# Reading an antibody interface on ribosomal protein uL23

A tyrosine set in a helix, between a glycine and a phenylalanine, is the landmark of this site on uL23, a large ribosomal subunit protein from Gammaproteobacteria. Our binder is an antibody Fv.

Target: MKTELYSIIKSPYLTEKVSSLMGESNQYAFKVDINATKLQVKKAIEGYFSVDVEDVNIIKVKGKTKRSRYRIRKKSDWKKAYVKLADGQSIEVTSE

Starting design: VH: EVQLVESGGGLVQPGGSLRLSCAASGFTFRYYKIHWVRQAPGKGLEWVGLIIVMFRYLIYDPKFQDRATISADNSKNTAYLQMNSLRAEDTAVYYCARGPGFYLDYWGQGTLVTVSS VL: DIQMTQSPSSLSASVGDRVTITCRASRDIGNNLNWYQQKPGKAPKVLIYYASNLAEGVPSRFSGSGSGTDYTLTISSLQPEDFATYYCLQDKHNPATFGQGTKVEIK

Modelled complex:
């Protein structure tokens, strides 16, 4: 059993740009694990939602440096995945 | 250790309501689906619905959709099943179960709901 | 809704017997078929997931096979602790649906 596979998806990722893609091309965006592969993302989304995933595109996003009054922290790198579903399928996804 | 514990069952009059709770521990709650499954005495298993916790995404068997509400509170690691307009045929043991994808790997012990005049 | 039909509804068998239970879906479920064991008064326990994968901690005498609409659970040599009711479940199509169950009893 591979419970770790289903922890690959970290959250929905909704921005103004992503909302436009959802309306035009049946694509959905997710924040995913830094070590996620396209196949892992495909399997996880299909398992969560019982849908057929046609395509996955993954983009690595570099972490930003964040300052507080008395310290500096660098945020971790992360990945976002754009997932295209088969025609006639949809997911209603809201922000976390 | 993964645990699911149902509570909130009991005796209720026809037409009444109950809210069942499913307290989870030993895993990262937001990464999983929580299913509700019931079993009338001497009968088979019947799927009620689920929540995909991370997305608050709900799927119901249509026969329950007008009178069942599934929800979750991630801060309390707890899922809920609210049932309204209860009837005698709703008498059953109600289970919650965890779903990492295509199957239910851990189940609670169940909580009995009895609907009787 | 996908109807799941198990056969047989019940059977009697002796320790050591080979037991075969079938589950038929009303349409293709793409190997999203799971098997559960339930003993009286207890919660179900997963045996097989995705048609043929043995769940963690499940003895190797259990196996699953099949594809499309026809699936089989096999117990190669029945043990005393295997007398229980067995259910298949599909969750490819909403709503998820269980078979009606197969009760395995001691002969």
């Amino acid at each position: 059993m591979k419970t770790e596979l289903y922890s690959i998806i970290k959250s929905p990722y909704l921005t103004e740009k992503v909302s436009s893609l959802m309306g035009e091309s049946n694509q959905y965006a997710f924040k995913v694990d830094i070590n996620a592969t396209k196949l892992q993302v495909k399997k996880a989304i299909e398992g969560y939602f019982s849908v057929d995933v046609e395509d996955v595109n993954i983009i690595k996003v570099k972490g930003k440096t964040k300052r507080s009054r008395y310290r500096i922290r660098k945020k971790s790198d992360w990945k976002k995945a754009y997932v295209k579903l088969a025609d006639g399928q949809s997911i209603e996804v809201t922000s976390e | 250790e993964v645990q699911l514990v149902e509570s909130g069952g009991g005796l209720v009059q026809p037409g009444g309501s109950l809210r069942l709770s499913c307290a989870a521990s030993g895993f990262t709650f937001r990464y999983y689906k929580i299913h509700w499954v019931r079993q009338a005495p001497g009968k088979g298993l019947e799927w009620v619905g689920l929540i995909i916790v991370m997305f608050r995404y709900l799927i119901y068997d249509p026969k329950f959709q007008d009178r069942a509400t599934i929800s979750a509170d991630n801060s309390k690691n707890t899922a809920y099943l609210q049932m309204n307009s209860l009837r005698a045929e709703d008498t059953a043991v109600y289970y919650c179960a965890r779903g990492p994808g295509f199957y239910l790997d851990y189940w609670g012990q169940g909580t009995l709901v009895t609907v009787s005049s | 809704d996908i109807q799941m039909t198990q056969s047989p509804s019940s059977l009697s068998a002796s320790v050591g017997d080979r037991v075969t239970i079938t589950c038929r879906a009303s349409r293709d479920i793409g190997n999203n078929l799971n098997w559960y064991q339930q003993k009286p008064g207890k919660a179900p326990k997963v045996l097989i997931y995705y048609a043929s994968n043995l769940a963690e901690g499940v003895p190797s005498r259990f196996s699953g096979s099949g594809s499309g609409t026809d699936y089989t659970l096999t117990i190669s040599s029945l043990q005393p602790e295997d007398f229980a009711t067995y259910y298949c479940l599909q969750d490819k199509h909403n709503p998820a649906t269980f078979g009606q169950g197969t009760k395995v009893e001691i002969k």

Every structure and outcome here is a model's prediction, untested by experiment. Numbering runs sequentially along each chain. Binder residues carry VH or VL, and unprefixed residues, such as the landmark Y48, are the target's. Each mutant is built on, and compared with, the best design so far, called the template.

## 1. VH Y32W + VH D105Y + VL E56D

VH Y32, in CDR-H1, grazes T3, while VH D105 and VL E56 make no lasting contact. Relative to the template, this mutant is predicted to bind worse. It has no reliable modelled pose. Tryptophan may be too bulky here, but the other substitutions could equally be responsible.

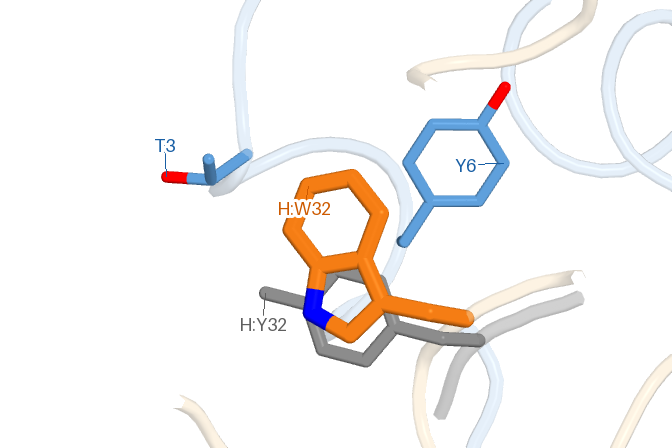
VH Y32W near target T3 and Y6, with the old side chain gray, the new one orange and target residues blue. These views use one predicted model apiece and draw its polar contacts as dashes; only those that persist from model to model count as bonds in the text.

## 2. VH F55H + VH Y103T

VH F55, in CDR-H2, lies against I9, S11, P12, F30, Y48 and F49, and VH Y103 touches M1. With these substitutions, the predicted interaction is severely undermined. The model cannot place the binder with confidence. A polar imidazole plausibly suits this largely hydrophobic patch poorly, though losing the tyrosine may also matter.

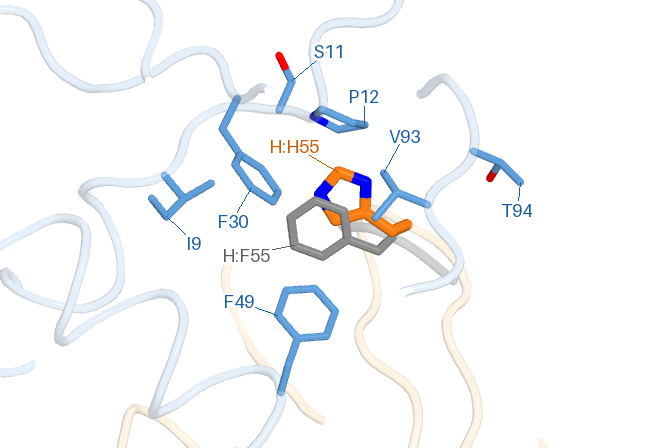
VH F55H, laid onto the template's pose, among target I9, P12, F30 and F49.

## 3. VH F102I + VL Y49F

VH F102, in CDR-H3, rests on E46 and G47, and framework residue VL Y49 brushes M1. After the change, the binder is expected to hold on about as tightly as the template does. VH I102 only skims the same residues, and VL F49 makes no steady contact. Neither the VH ring nor the VL hydroxyl seems essential.

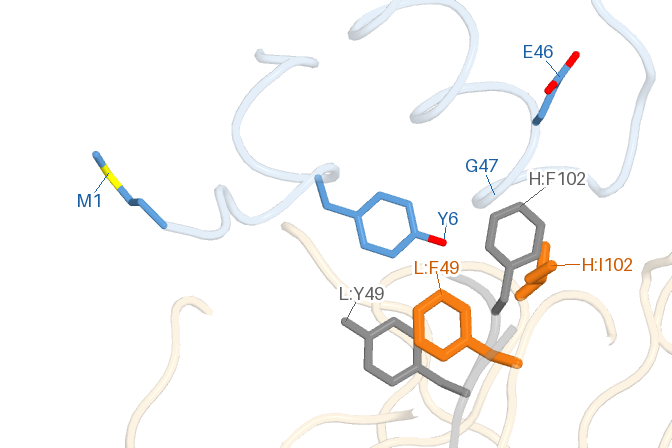
VH F102I + VL Y49F with target M1, E46 and G47.

## 4. VH Y31D + VH P100D

VH Y31 packs against S7 and hydrogen-bonds through its backbone to Y48, while VH P100 leans on Y6. Grafting in both aspartates greatly loosens the predicted grip. No convincing pose emerges. Carboxylates are costly to strip of water, which may make them poor replacements for these packing rings.

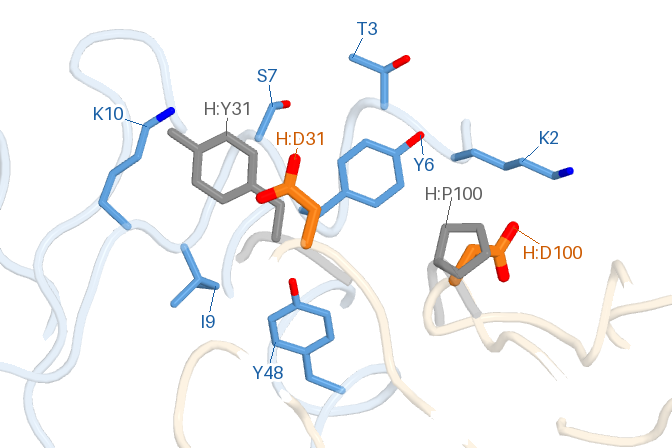
VH Y31D + VH P100D near target Y6, S7 and Y48.

## 5. VH R30F + VH Y31F + VH M54F

VH R30 hydrogen-bonds to the backbone of K10, VH Y31 meets S7 and Y48, and VH M54 covers I9 and K10. This mutant is expected to bind far worse than the template. Its placement is uncertain. Phenylalanine cannot donate the arginine's hydrogen bond, and rigid rings may crowd a surface that flexible side chains could follow.

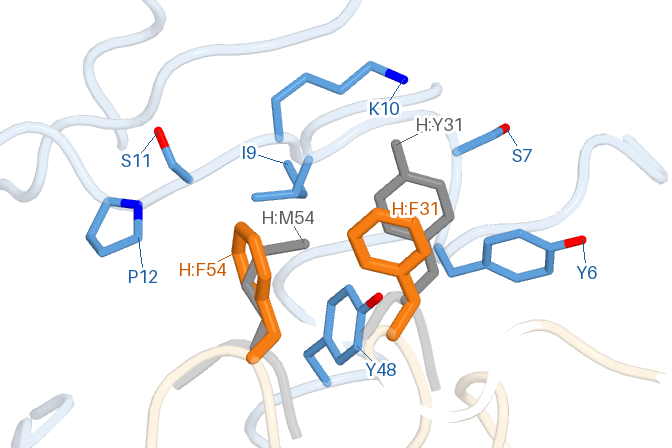
VH M54F and VH Y31F beside target S7, I9, K10 and Y48.

## 6. VH Y31E + VH Y57F

VH Y31 again starts against S7 and Y48, and VH Y57, in CDR-H2, lies across F49, I91 and E92. The substitutions badly undermine the modelled interaction. Without a dependable pose, we can only suspect that the drastic exchange of ring for acid matters more than the missing hydroxyl.

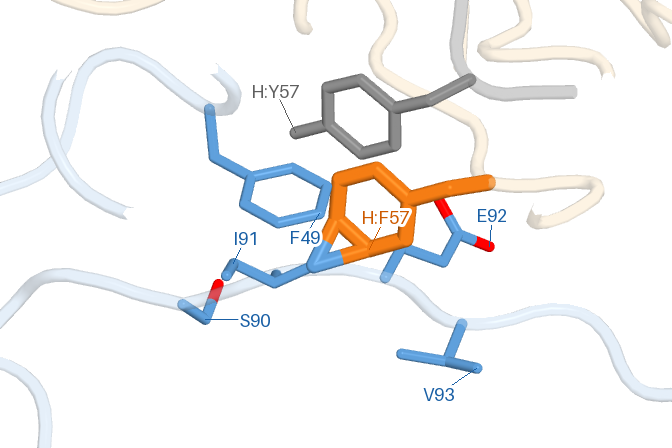
VH Y57F near target F49, I91 and E92.

## 7. VH Y31R + VH Y57L

The same tyrosines, one by S7 and Y48 and the other by F49, I91 and E92, now become arginine and leucine. The binder is predicted to hold on much more loosely than the template. Again the pose is unresolved. Acidic, basic and nonpolar replacements of VH Y31 have all fared poorly, suggesting a preference for tyrosine, although none came alone.

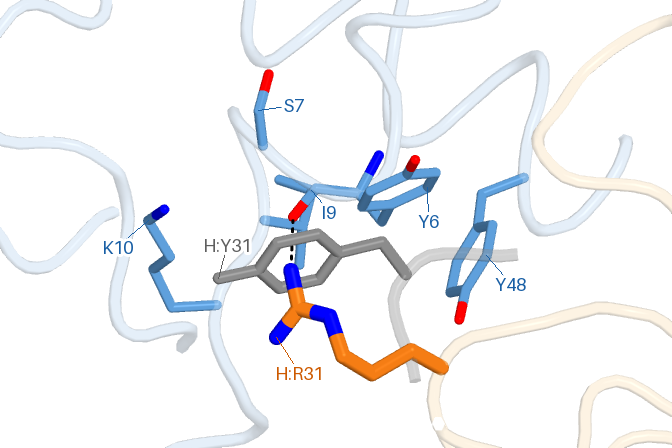
VH Y31R near target Y6, S7 and Y48.

## 8. VH Y32H + VL A55E

VH Y32 scarcely reaches T3, and VL A55, in CDR-L2, has no regular partner. Grafting this pair onto the template improves its predicted grip. VH H32 packs against Y6, VL E55 forms a salt bridge with K2, and VH Y103 gains a hydrogen bond to K2. The smaller ring and the complementary charge may together secure the target's N-terminal region. This mutant becomes the template.

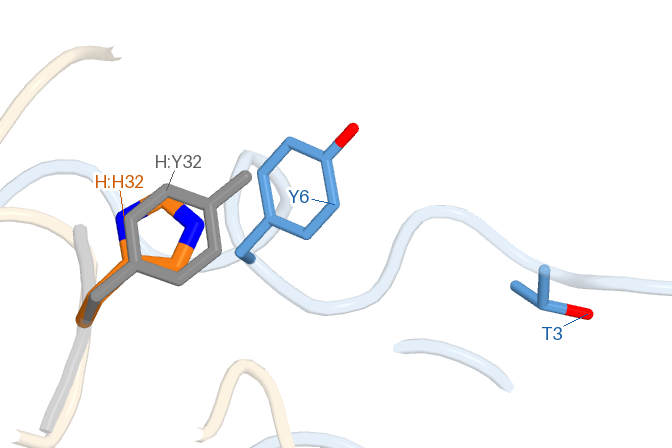
VH Y32H with target T3 and Y6.

## 9. VH Y31D + VH H32Y

Both old residues touch Y6, and VH Y31 also has its S7 contact and backbone bond to Y48. Relative to the template, the mutant is predicted to bind worse. Both new residues still meet Y6, and the backbone bond survives, but the S7 contact goes. VH R30 also loses its bond to K10, and VH M54 leaves S11. Changes within CDR-H1 apparently disturb neighboring contacts.

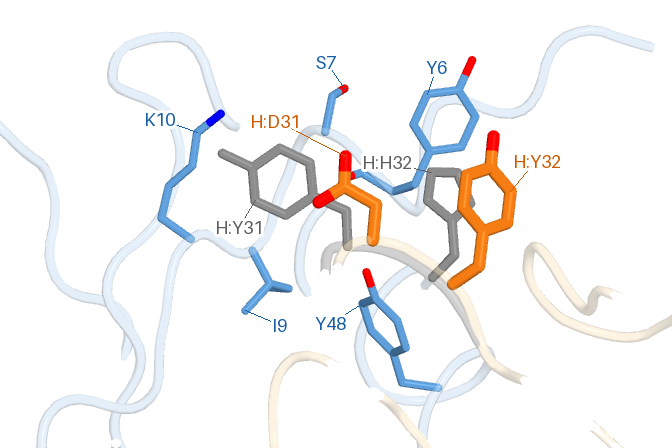
VH Y31D + VH H32Y beside target Y6, S7, K10 and Y48.

## 10. VH F55V + VL E55I

VH F55 nestles among P12, F30, Y48 and F49, while VL E55 pairs with K2. The computed interaction is sharply weakened by these substitutions. No trustworthy pose remains. Isoleucine cannot form the salt bridge, and valine is probably too short to fill the patch. Together with the earlier histidine, this hints that VH position 55 needs both bulk and hydrophobicity.

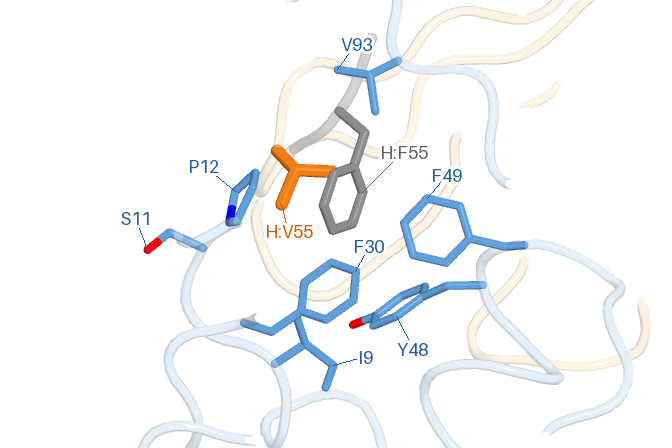
VH F55V among target P12, F30, Y48 and F49.

## 11. VH K33R + VL Y49M + VL D91K

VH K33 lies along Y48 and hydrogen-bonds to the backbone of G47. VL Y49 touches K2, and the backbone of VL D91 bonds to S50. Afterward, the expected hold is far looser than the template's. The model settles on no clear arrangement. Arginine's broad head may not fit where lysine's amine does, or the charge reversal may disturb CDR-L3.

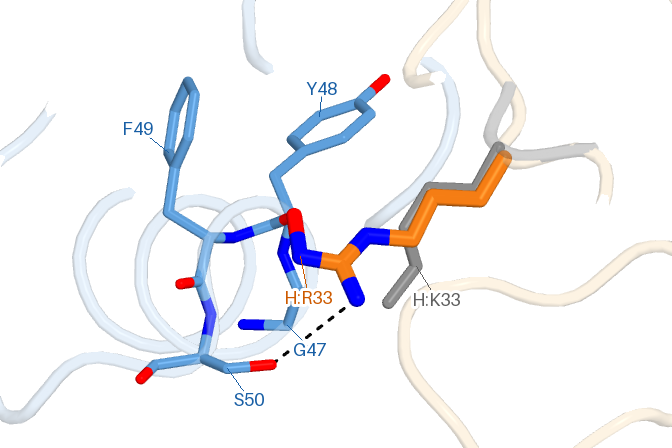
VH K33R beside target G47, Y48, F49 and S50.

## 12. VH R30E + VH R98W + VH F102Y

VH R30 bonds to the K10 backbone, VH R98 has no steady target contact, and VH F102 covers E46 and G47. Introducing all three greatly loosens the predicted grip. The docking is unreliable. Glutamate cannot donate a hydrogen bond to a backbone carbonyl, and tryptophan might reshape the base of CDR-H3.

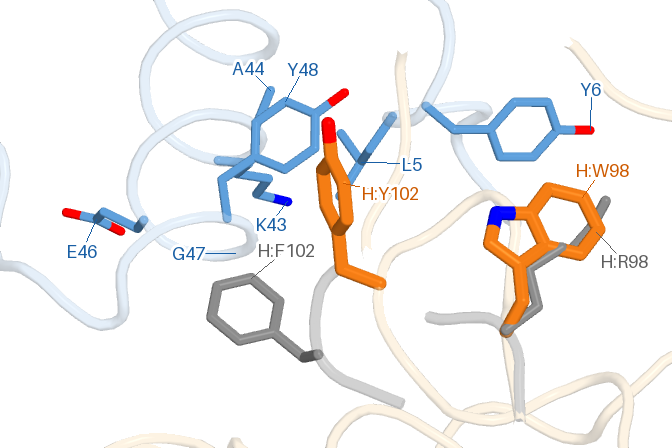
VH F102Y and VH R98W, laid onto the template's pose, near target Y6, E46 and G47.

## 13. VH P100N + VH F102H + VL H93R

VH P100 rests on Y6, VH F102 rests on E46 and G47, and VL H93, in CDR-L3, has no stable contact. This mutant is predicted to bind better than the template. VH N100 lightly touches K2, T3 and L5, and VH H102 stays on G47. VL R93 forms a salt bridge with D52, while VL D91 and VL N94 gain hydrogen bonds to S50 and the F49 backbone. This polar network is a plausible contributor, though no substitution is isolated. All three pass into the template.

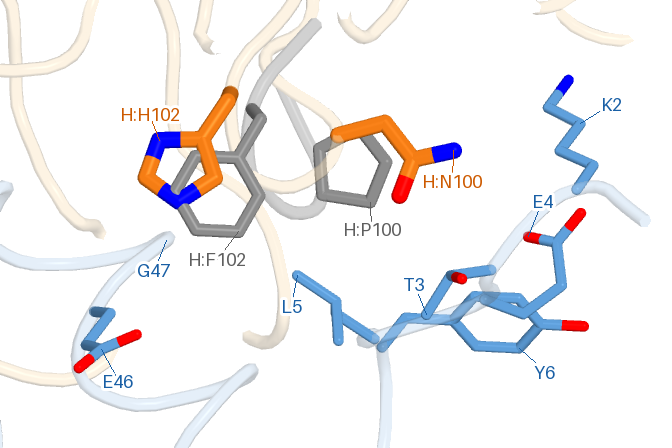
VH F102H and VH P100N near target K2, T3, L5, Y6, E46 and G47.

## 14. VH Y57V + VL Y49S + VL R93S

VH Y57 spans F49, I91 and E92, VL Y49 touches K2, and VL R93 pairs with D52. The predicted interaction is essentially undisturbed. VH V57 keeps only F49, VL S49 loses contact, and VL S93 just brushes S50. The contacts do not explain this tolerance, which cautions against crediting the previous gain to the salt bridge alone. The template stays.

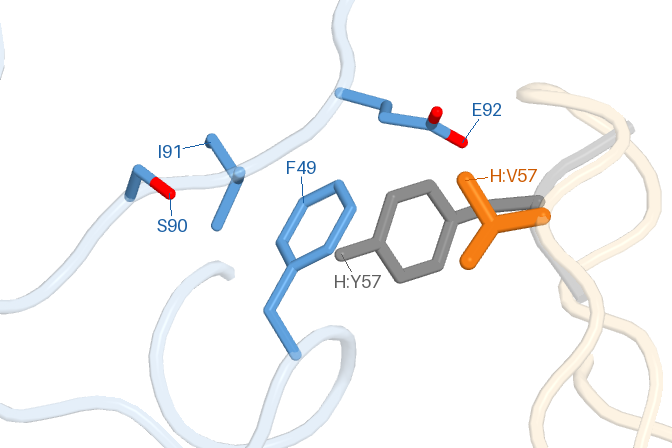
VH Y57V near target F49, I91 and E92.

## 15. VH V53A + VH G101L

VH V53 makes no sustained contact, and VH G101 barely reaches L5 and G47. After these substitutions, the binder is expected to hold on more tightly than the template does. VH L101 packs against L5, G47 and Y48, plausibly filling space that glycine leaves empty, while VH A53 grazes E96.

Elsewhere, VH R30 gains a salt bridge with E96, VH M54 reaches Y48, and VH F55 reaches V93. VH Y31 loses S7, VH I52 loses F49, and VH Y57 loses E92. The interface seems to resettle, so either substitution may contribute. Both are kept.

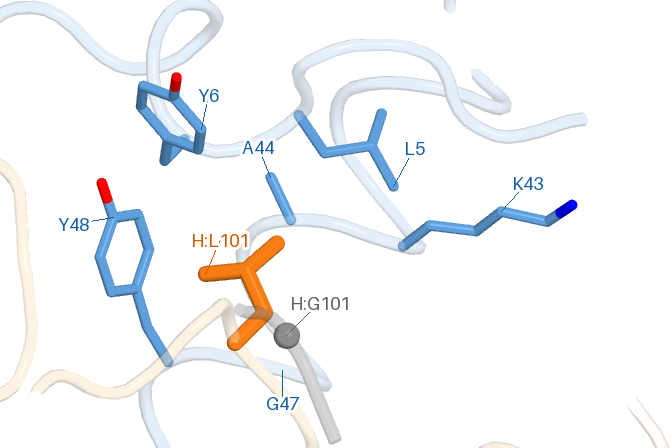
VH G101L with target L5, G47 and Y48.

## What this target wants from a binder

Mutant 15 is the best overall, with a confident modelled interface and far better predicted binding than the start. It carries VH Y32H + VH V53A + VH P100N + VH G101L + VH F102H + VL A55E + VL H93R.

Final design: VH: EVQLVESGGGLVQPGGSLRLSCAASGFTFRYHKIHWVRQAPGKGLEWVGLIIAMFRYLIYDPKFQDRATISADNSKNTAYLQMNSLRAEDTAVYYCARGNLHYLDYWGQGTLVTVSS VL: DIQMTQSPSSLSASVGDRVTITCRASRDIGNNLNWYQQKPGKAPKVLIYYASNLEEGVPSRFSGSGSGTDYTLTISSLQPEDFATYYCLQDKRNPATFGQGTKVEIK

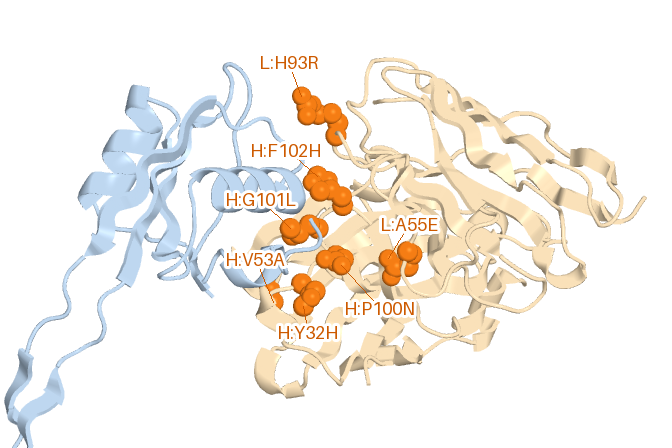
The final complex, with the target pale blue, the binder pale orange and side chains that differ from the start as orange spheres.

The predictions favor nonpolar packing around Y48 and F49: a large hydrophobic ring at VH F55, aliphatic side chains at VH I52 and VH M54, and VH L101 reaching toward L5. In CDR-H1, they favor tyrosine at VH 31, histidine against Y6 at VH 32, and basic hydrogen-bond donors at VH 30 and VH 33 for the K10 and G47 backbones.

Around this core, the favored designs match charges: VL E55 with K2, VH R30 with E96, and VL K92 and VL R93 with D52. VH 57, VH 102, VL 49 and VL 93 appear more forgiving.

Since every substitution came in a combination, the warnings are tentative. The predictions disfavor shrinking VH F55 or making it polar, replacing VH Y31, and removing the hydrogen-bond donor at VH R30.